# Binding an exposed strand on a hexapeptide-repeat protein

How do you grip a surface made largely of backbone and small side chains? This site offers a short strand of valine and threonine between glycine-rich loops, with a few hydrophobic groups nearby. A binder must replace the hydrogen bonds these atoms make with water while fitting closely enough to bury the nonpolar ones.

The target is a bacterial transferase hexapeptide (three repeats) protein from Eubacteriales: MNIGNFLHAIRRVWSKRSPESWLDYLRAEGMRIGTGTKLFSKPSAVLIDLTRPWLIDIGKNVQITIGVKILTHGYDWSVLKGKFGEVLGSAGKVTIGDNCFIGMNTVILKGTTIGNNTIIGAGSVVTGGGTRQIAC

We start from a 91-residue minibinder: GFRITITSKDGKVLEVDIDATPAQLLETLKGNPDIPARIREFLKENPNSVVVITPDPKDFPGKSDDHAKRLREIIDGMIAAAEYIQSLANQ

This is the structural model for those sequences.
């Protein structure tokens, strides 16, 4: 590990010291996360895909709870990422509107658009809501 | 069991309950004579619908020694079903 990679790894670990610092880290990496949006768990207890941060747009006053996973590529993206670095042809934008509650252990799949003022129940898998990205 | 709720942008709802284990959810859905056709028709008539699959609260893990394994099985089953449902929109 060169010194630059080491310092970057330290910055990421330090950013996980609180829910707020983690959301700020994600914003600094290019993810749009609106004001008032809160993570109601330790950062390590959620997965917000940061491989392509510009593919996630989270509105204002969104409540993200423990166990939530927000994915911008295929279900097994960690395997493909390790082999190819990026997932070829299977990425999709995720948009979450304002004033949403995302229940615990919910999985939001690539290409999902959730409208404003939406409550997603615990343990859900969510897809759809936007134009088909692959077909266009 | 699982509940599939598909909501159109203008608020129309298709709600389907599937009596299956997580491991059997996809195959039970695919094997049903009518449900895939109903979903396909709804998605064709209502593009941009949101699909939500929710497990029965009684089946949600909370008392098993292998809670994490059980939760992963439930989630994996629902993801497979969600991907299948999205494929119906392309038919």
């Amino acid at each position: 590990m060169n010194i630059g990679n080491f310092l970057h790894a330290i910055r990421r670990v330090w950013s996980k010291r609180s829910p707020e610092s983690w959301l700020d880290y994600l914003r600094a990496e290019g993810m749009r996360i609106g004001t008032g949006t809160k993570l109601f768990s330790k950062p390590s207890a959620v997965l917000i895909d940061l491989t392509r941060p510009w593919l996630i747009d989270i509105g204002k006053n969104v409540q993200i709870t423990i166990g939530v996973k927000i994915l911008t590529h295929g279900y097994d993206w960690s395997v493909l990422k390790g082999k190819f670095g990026e997932v070829l042809g299977s990425a999709g934008k995720v948009t979450i509107g304002d004033n949403c509650f995302i229940g615990m252990n919910t999985v939001i799949l690539k290409g999902t658009t959730i409208g404003n003022n939406t409550i997603i129940g615990a343990g859900s898998v969510v897809t759809g809501g936007g134009t088909r990205q692959i077909a266009c | 069991g699982f509940r599939i709720t598909i909501t159109s942008k203008d608020g129309k709802v298709l709600e389907v309950d599937i009596d299956a284990t997580p491991a059997q959810l996809l195959e039970t859905l695919k094997g049903n004579p009518d449900i895939p056709a109903r979903i396909r028709e709804f998605l064709k008539e209502n593009p941009n619908s949101v699909v939500v699959i929710t497990p029965d609260p009684k089946d949600f893990p909370g008392k098993s020694d292998d809670h994490a394994k059980r939760l992963r099985e439930i989630i994996d089953g629902m993801i497979a079903a969600a991907e299948y449902i999205q494929s119906l929109a392309n038919q």

All structures and outcomes here are computed from modelled interfaces, not measured. The binder's third strand pairs with target Val125 and Thr127, while its third helix covers target Tyr75, Val107 and Leu109. This starting design is the current lead until another surpasses it.

## Design 1: Ile53Trp/Ile79Met/Gln86Asn/Asn90Trp

Binder Ile53 pairs backbones with target Val125, Ile79 rests against target Tyr75, Leu109 and Val125, and Gln86 hydrogen-bonds to target Thr127. Asn90 has no steady partner. Would you expect these four changes to help engagement?

Prediction: No, they should hinder it greatly. No reliable bound arrangement emerges. Tryptophan may crowd the paired strands, but any of the changes could contribute.

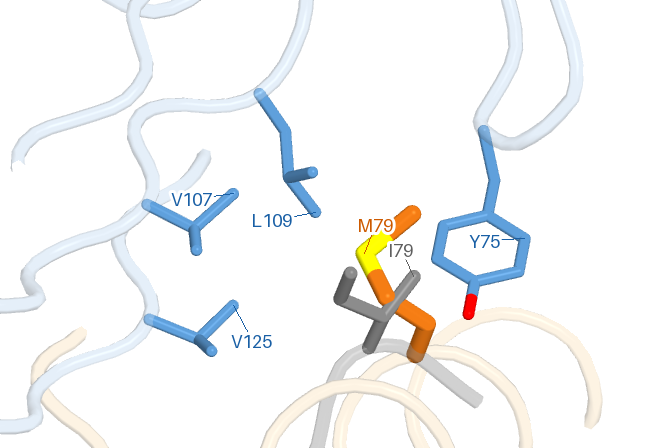
Ile79Met overlaid on the earlier pose near target Tyr75, Val107, Leu109 and Val125, with the old side chain gray, the new one orange and target residues blue. The close-ups each come from a single predicted structure, whose polar contacts are dashed; the description keeps to bonds found in a majority of the models.

## Design 2: Ile79Phe/Gln86Thr

Here the binder's strand is untouched, and only the helix contacts with the target's hydrophobic patch and Thr127 change. How does this variant's affinity compare with the current lead's?

Prediction: It falls far short. The binder cannot be placed with confidence, perhaps because a rigid ring fits poorly where branched isoleucine sat, or because threonine lacks glutamine's reach.

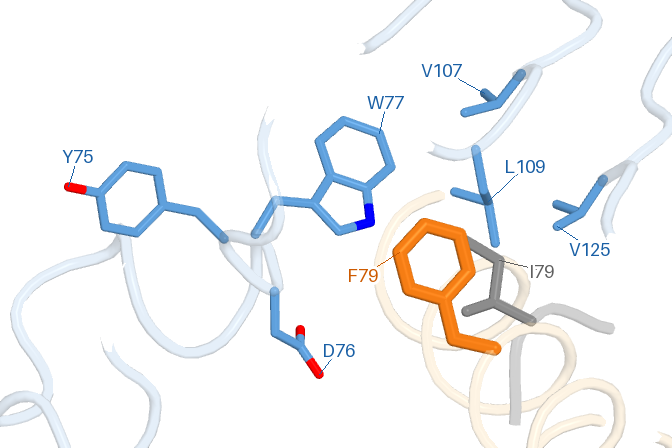
Ile79Phe beside target Tyr75, Trp77, Val107, Leu109 and Val125.

## Design 3: Val51Asn/Val52Ile/Ile53Lys/Glu83Leu

Binder Val51 and Ile53 make backbone hydrogen bonds to target Thr127 and Val125, Val52 leans on target Val126, and Glu83 has no steady contact. With all four changed, would the binder hold more firmly?

Prediction: No, far less firmly. The docking becomes uncertain. Although side chains do not make the bonds between strands, branched hydrophobic ones favor an extended backbone, and asparagine and lysine may remove that support.

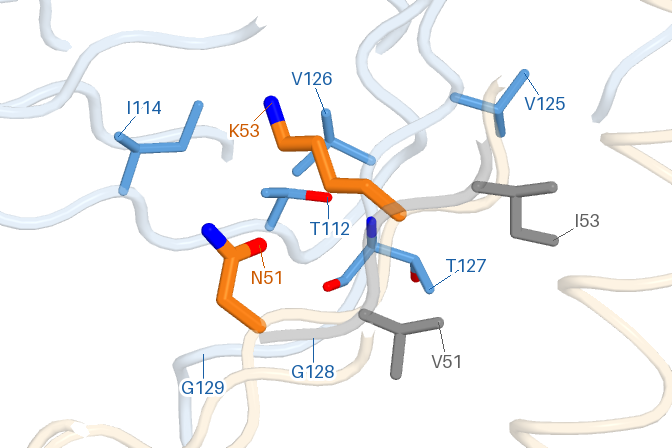
Val51Asn and Ile53Lys overlaid on the earlier pose, along target Val125, Val126 and Thr127.

## Design 4: Asn48Tyr/Ile75Lys

Binder Asn48 lies against target Gly130, and binder Ile75 against target Val107. If we swap in tyrosine and lysine, does the binder hold on any differently?

Prediction: Yes, it loses much of its hold. No convincing complex forms. Burying a lysine charge against valine could be costly, though the bulky tyrosine in the loop is also a suspect.

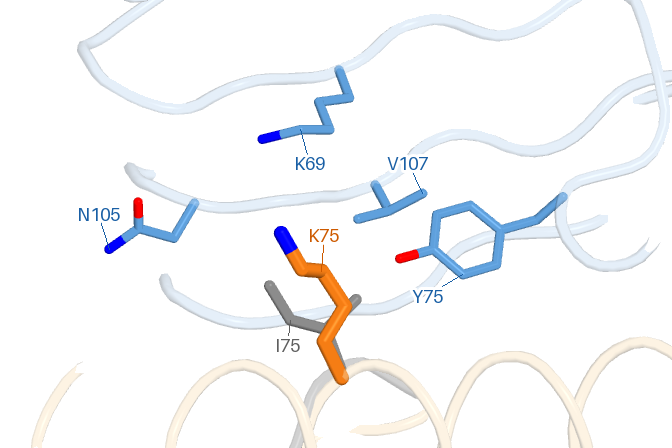
Ile75Lys near target Lys69, Tyr75, Asn105 and Val107.

## Design 5: Phe60Leu/Ser87Glu

Phe60, in a binder loop, covers target Asn105 and Gly123, while Ser87 on the helix has no steady partner. Does this variant improve binding?

Prediction: No, binding is about the same, and the current lead stays. Leu60 only grazes target Ala122, and Glu87 finds no partner. The aromatic ring's contacts seem to contribute little here.

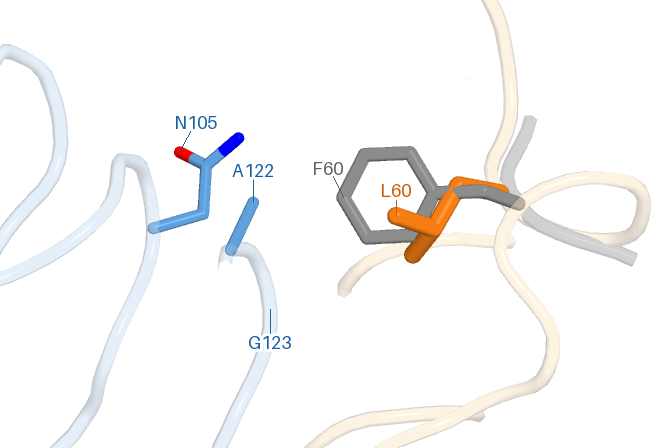
Phe60Leu beside target Asn105, Ala122 and Gly123.

## Design 6: Val50Ser/Asp76Arg

Val50, on the binder's strand, brushes target Thr113 and Val126 through Gly129. Binder Asp76 lies against target Tyr75 and hydrogen-bonds to it. Would you expect this pair of changes to help?

Prediction: No, it should hinder engagement. Ser50 no longer reaches target Val126 and Arg76 has no steady contact, although binder Asn48 gains a backbone bond to target Gly129. Either loss could explain the decline.

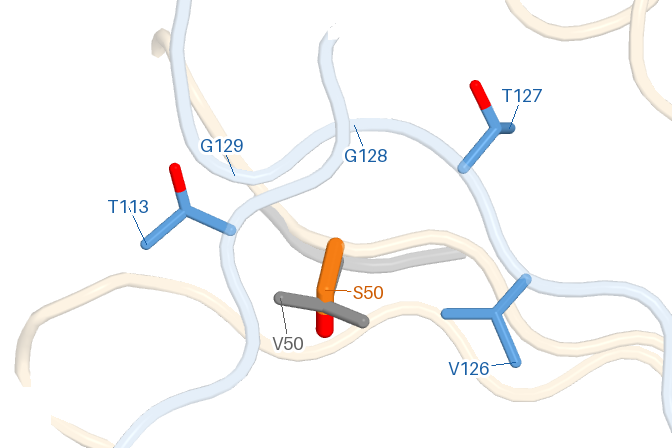
Val50Ser near target Thr113 and Val126 through Gly129.

## Design 7: Val50His/Ile53Tyr

Two rings now enter the binder's strand, replacing lightly engaged Val50 and Ile53, the backbone partner of target Val125. How does affinity compare with the current lead's?

Prediction: It falls far below. With no dependable pose, we can only infer that one or both rings fit badly where the strands meet.

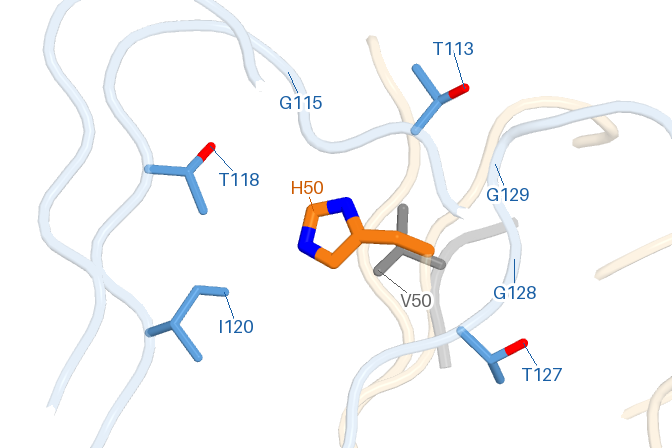
Val50His near target Thr113, Ile120, Thr127 and Gly129.

## Design 8: Ile75Thr/Asp76Arg

These neighbors on the binder's helix contact target Val107 and Tyr75, respectively. With threonine and arginine in their places, would the binder hold more firmly?

Prediction: Yes, more firmly, and this becomes the current lead. Thr75 just skims target Val107 and Val125, and Arg76 has no steady partner, so the contacts do not explain the gain. Since Asp76Arg also appears in design 6, suspicion there shifts toward Val50Ser.

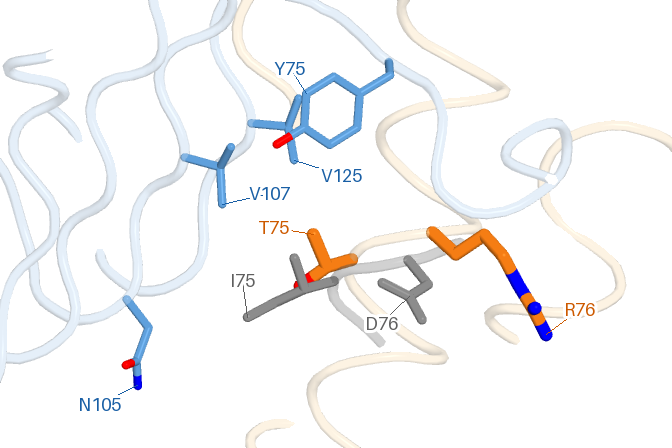
Ile75Thr and Asp76Arg near target Tyr75, Asn105, Val107 and Val125.

## Design 9: Ile53Lys/Ile79Ala

In the current lead, Ile53 still pairs with target Val125, and Ile79 sits against target Leu109 and Val125. If we swap in lysine and alanine, does the grip change?

Prediction: Yes, it weakens sharply. The binder finds no well-defined position. Alanine probably leaves the hydrophobic patch underfilled, while lysine may bring charge too near the paired strands.

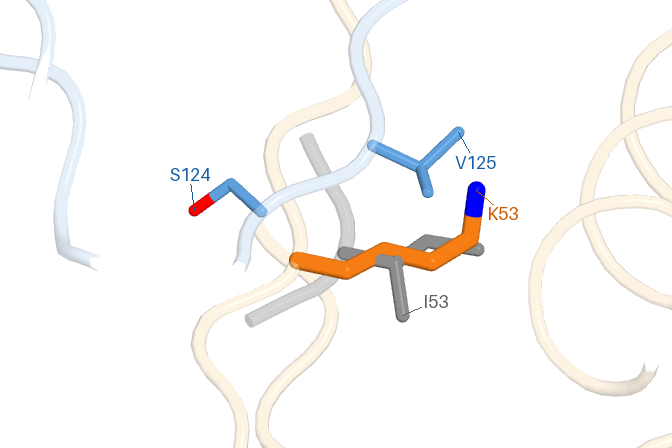
Ile53Lys overlaid on the earlier pose beside target Ser124 and Val125.

## Design 10: Asn48Gly/Met78Gln

Binder Asn48 now only brushes target Gly129 and Gly130, while Met78 on the helix rests on target Val125. Does this variant represent an improvement in binding?

Prediction: Yes, an improvement, and both changes carry forward. Gln78 keeps the packing and adds a hydrogen bond to the backbone of target Gly123, while Gly48 lightly touches target Gly129. An amide plausibly suits this border between nonpolar surface and exposed backbone, though glycine's flexibility may also help.

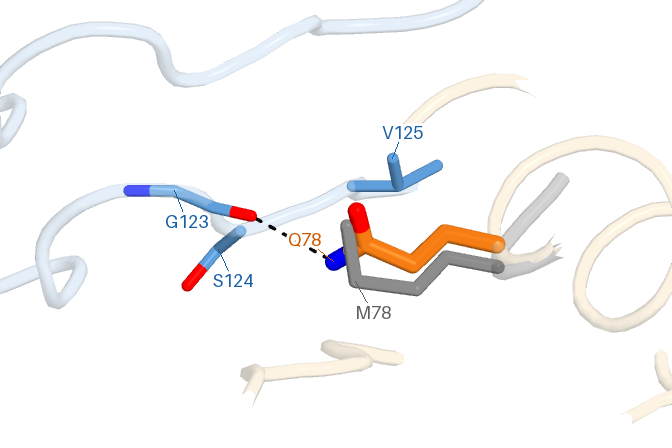
Met78Gln beside target Gly123, Ser124 and Val125.

## Design 11: Ile79Lys/Ala82Tyr/Glu83Arg/Gln86Lys

Along the binder's helix, Ile79 presses on target Leu109 and Val125, and Ala82 grazes both. Glu83 lightly meets target Tyr75, and Gln86 target Thr127, Gly128 and Gln133. Should these changes help engagement?

Prediction: No, they should hinder it severely. No trustworthy complex results. Three positive side chains and a large ring are probably a poor match for this mostly nonpolar face.

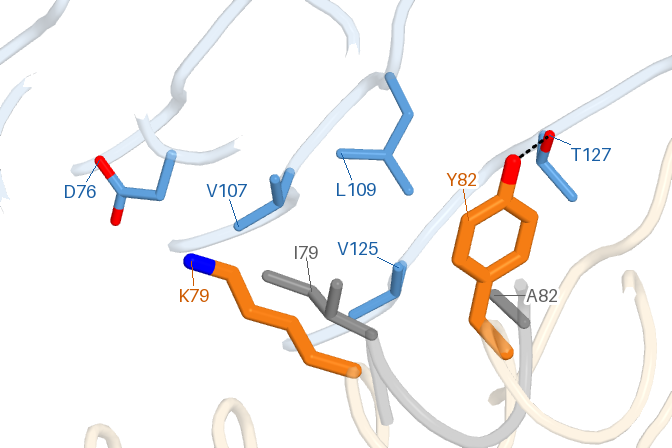
Ile79Lys and Ala82Tyr near target Val107, Leu109, Val125 and Thr127.

## Design 12: Thr54Gln/Asn90Ile

Thr54, on the binder's strand, hydrogen-bonds to target Ser124, while binder Asn90 makes no lasting contact. How does this variant compare in affinity?

Prediction: It closely matches the current lead, which stays. Gln54 loses the bond and merely skims target Gly121 and Ser124, and Ile90 remains unengaged. That bond may be worth little more than the bonds to water it replaces.

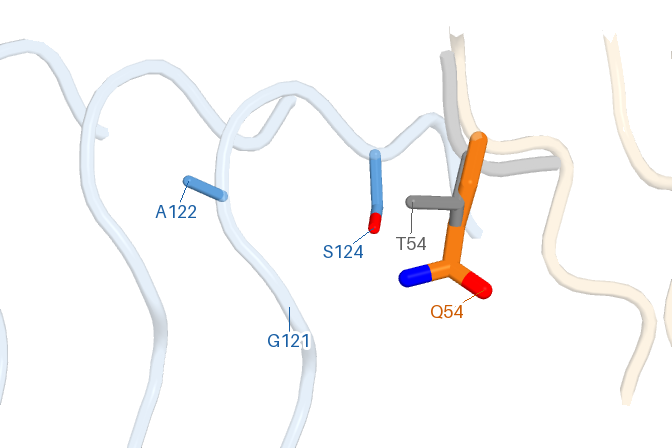
Thr54Gln beside target Gly121, Ala122 and Ser124.

## Design 13: Phe60Val/Gln78Arg/Ala82Gly/Glu83Thr

Binder Phe60 now covers target Met104, Asn105, Ala122 and Gly123. Gln78 engages target Gly123 and Val125, while binder Ala82 and Glu83 make glancing contacts. With these four replaced, would the hold be firmer?

Prediction: No, much less firm. The bound arrangement is unresolved. Arginine may not fit glutamine's niche, and glycine may loosen the helix, but we cannot separate the effects.

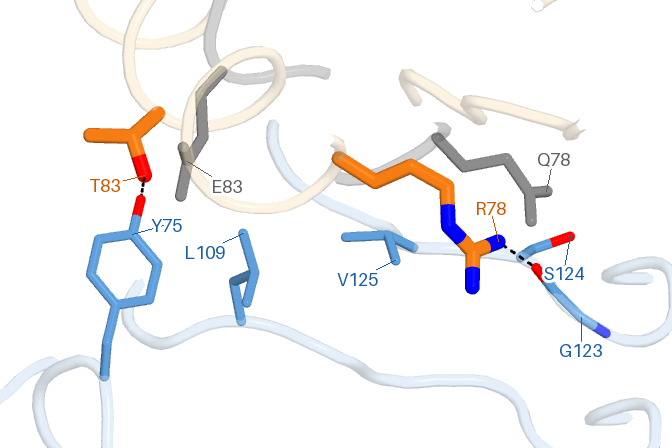
Gln78Arg and Glu83Thr near target Tyr75, Leu109, Gly123 and Val125.

## Design 14: Val50Leu/Lys69Glu/Ile79Val/Gln86Glu

Binder Val50 and Gln86 make only light contacts around target Thr127 and Gly128. Ile79 rests on target Leu109 and Val125, and binder Lys69 has no steady partner. If we swap in this variant, does the binder hold on differently?

Prediction: Yes, it holds on better and becomes the current lead. Leu50 nestles against target Ile114, Val126 and Gly129, and Val79 against target Tyr75, Leu109 and Val125. Glu86 lies on target Thr127, bonds to the backbone of Gly128 and forms a salt bridge with Arg132. Glu69 stays unengaged. Elsewhere, binder Ser49 gains a backbone bond to target Arg132, and binder Thr75 meets target Tyr75. Leucine's reach and the paired charges are likely contributors, though neither is tested alone.

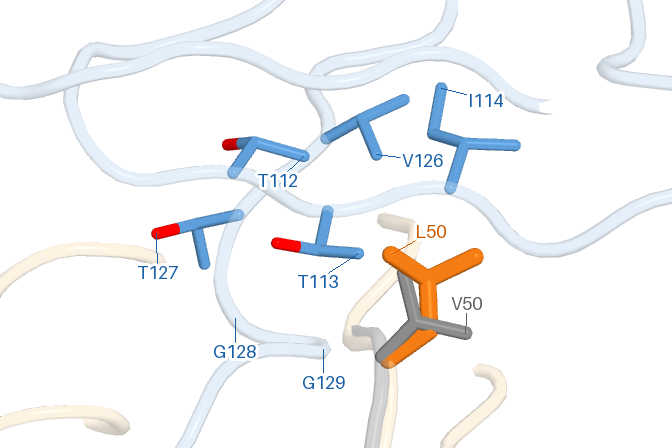
Val50Leu among target Ile114, Val126, Thr127 and Gly129.

## Design 15: Gln78Trp/Ala82Leu

Binder Gln78 bonds to target Gly123 and leans on Val125, while Ala82 grazes target Leu109, Val125 and Thr127. Do larger hydrophobic side chains improve binding?

Prediction: No, this is a large regression. Trp78 contacts target Ser124 and Val125 without the hydrogen bond, and the binder shifts. Its His67 gains target Asn105, but Val79 loses target Tyr75 and Leu109, and Ser49 loses its bond to target Arg132. The extra bulk seems to lever the helix out of place.

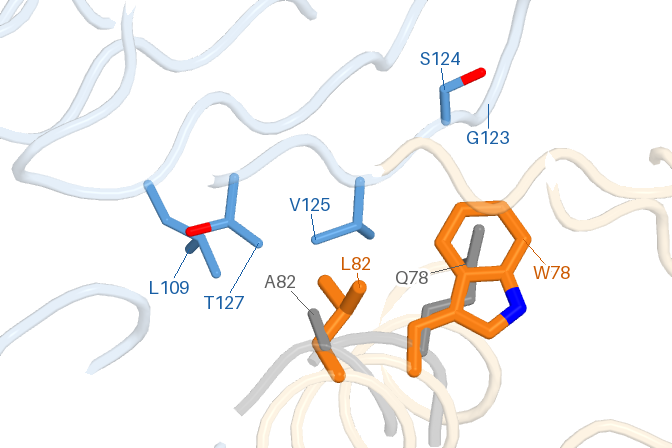
Gln78Trp and Ala82Leu near target Leu109, Ser124, Val125 and Thr127.

## Design 16: Gly48Ala/Ile53Val/Gln78Glu/Ala82Ile

Binder Gly48 brushes target Gly129, Gly130 and Arg132, while binder Ile53, Gln78 and Ala82 all meet target Val125. Would you expect these changes to aid engagement?

Prediction: No, they should hinder it greatly. No pose is credible enough to interpret. Glutamate cannot donate a hydrogen bond as glutamine can, and isoleucine may overfill alanine's space.

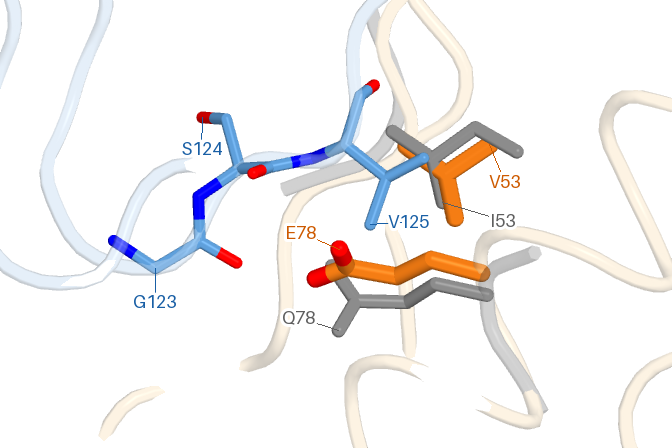
Gln78Glu and Ile53Val overlaid on the earlier pose beside target Gly123, Ser124 and Val125.

## Design 17: Gly48Thr/Ile53Asn

Binder Gly48 skims the target's glycine-rich loop, and Ile53 pairs with target Val125. With threonine and asparagine there, would the binder hold more firmly?

Prediction: No, far less firmly. Its placement is uncertain. Asparagine may support the strand poorly, and threonine may restrict the loop.

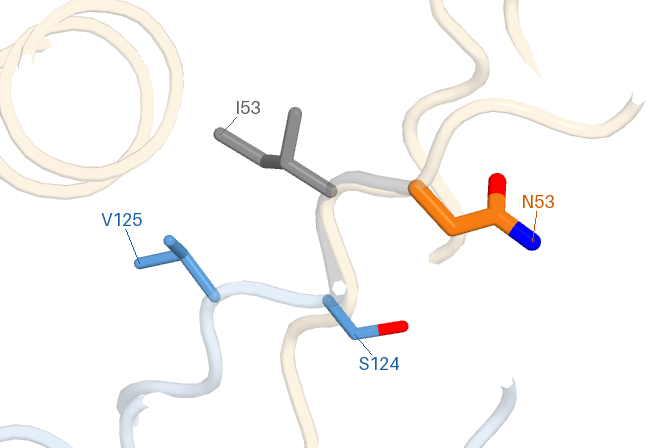
Ile53Asn overlaid on the earlier pose beside target Ser124 and Val125.

## What does this target want from a binder?

The best overall is design 14, which carries Asn48Gly/Val50Leu/Lys69Glu/Ile75Thr/Asp76Arg/Met78Gln/Ile79Val/Gln86Glu. It has a confidently modelled interface and is predicted to bind far better than the start.

Its sequence is: GFRITITSKDGKVLEVDIDATPAQLLETLKGNPDIPARIREFLKENPGSLVVITPDPKDFPGKSDDHAERLREITRGQVAAAEYIESLANQ

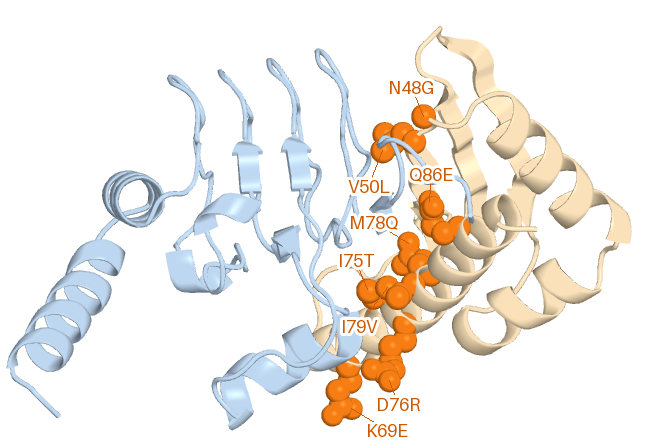
The final complex, with the target pale blue, the binder pale orange and side chains that differ from the start as orange spheres.

The predictions favor a hydrophobic binder strand, with Val51 and Ile53 pairing to target Thr127 and Val125, and Leu50 and Val52 covering target Val126. Every design replacing Ile53 fares far worse, even with valine, though always alongside other changes.

On the binder's helix, they favor compact side chains facing the nonpolar patch: threonine at 75, valine or isoleucine at 79, and alanine at 82. Polar groups suit the edges, with Gln78 reaching the backbone of target Gly123 and Glu86 pairing with target Arg132. Binder positions 54 and 60 appear more forgiving.

The computed results argue against polar or aromatic replacements at binder positions 50 and 53, lysine at 75 or 79, and charge or extra bulk at 78, as well as larger residues at 82. Because the changes come in groups, each of these preferences remains an inference.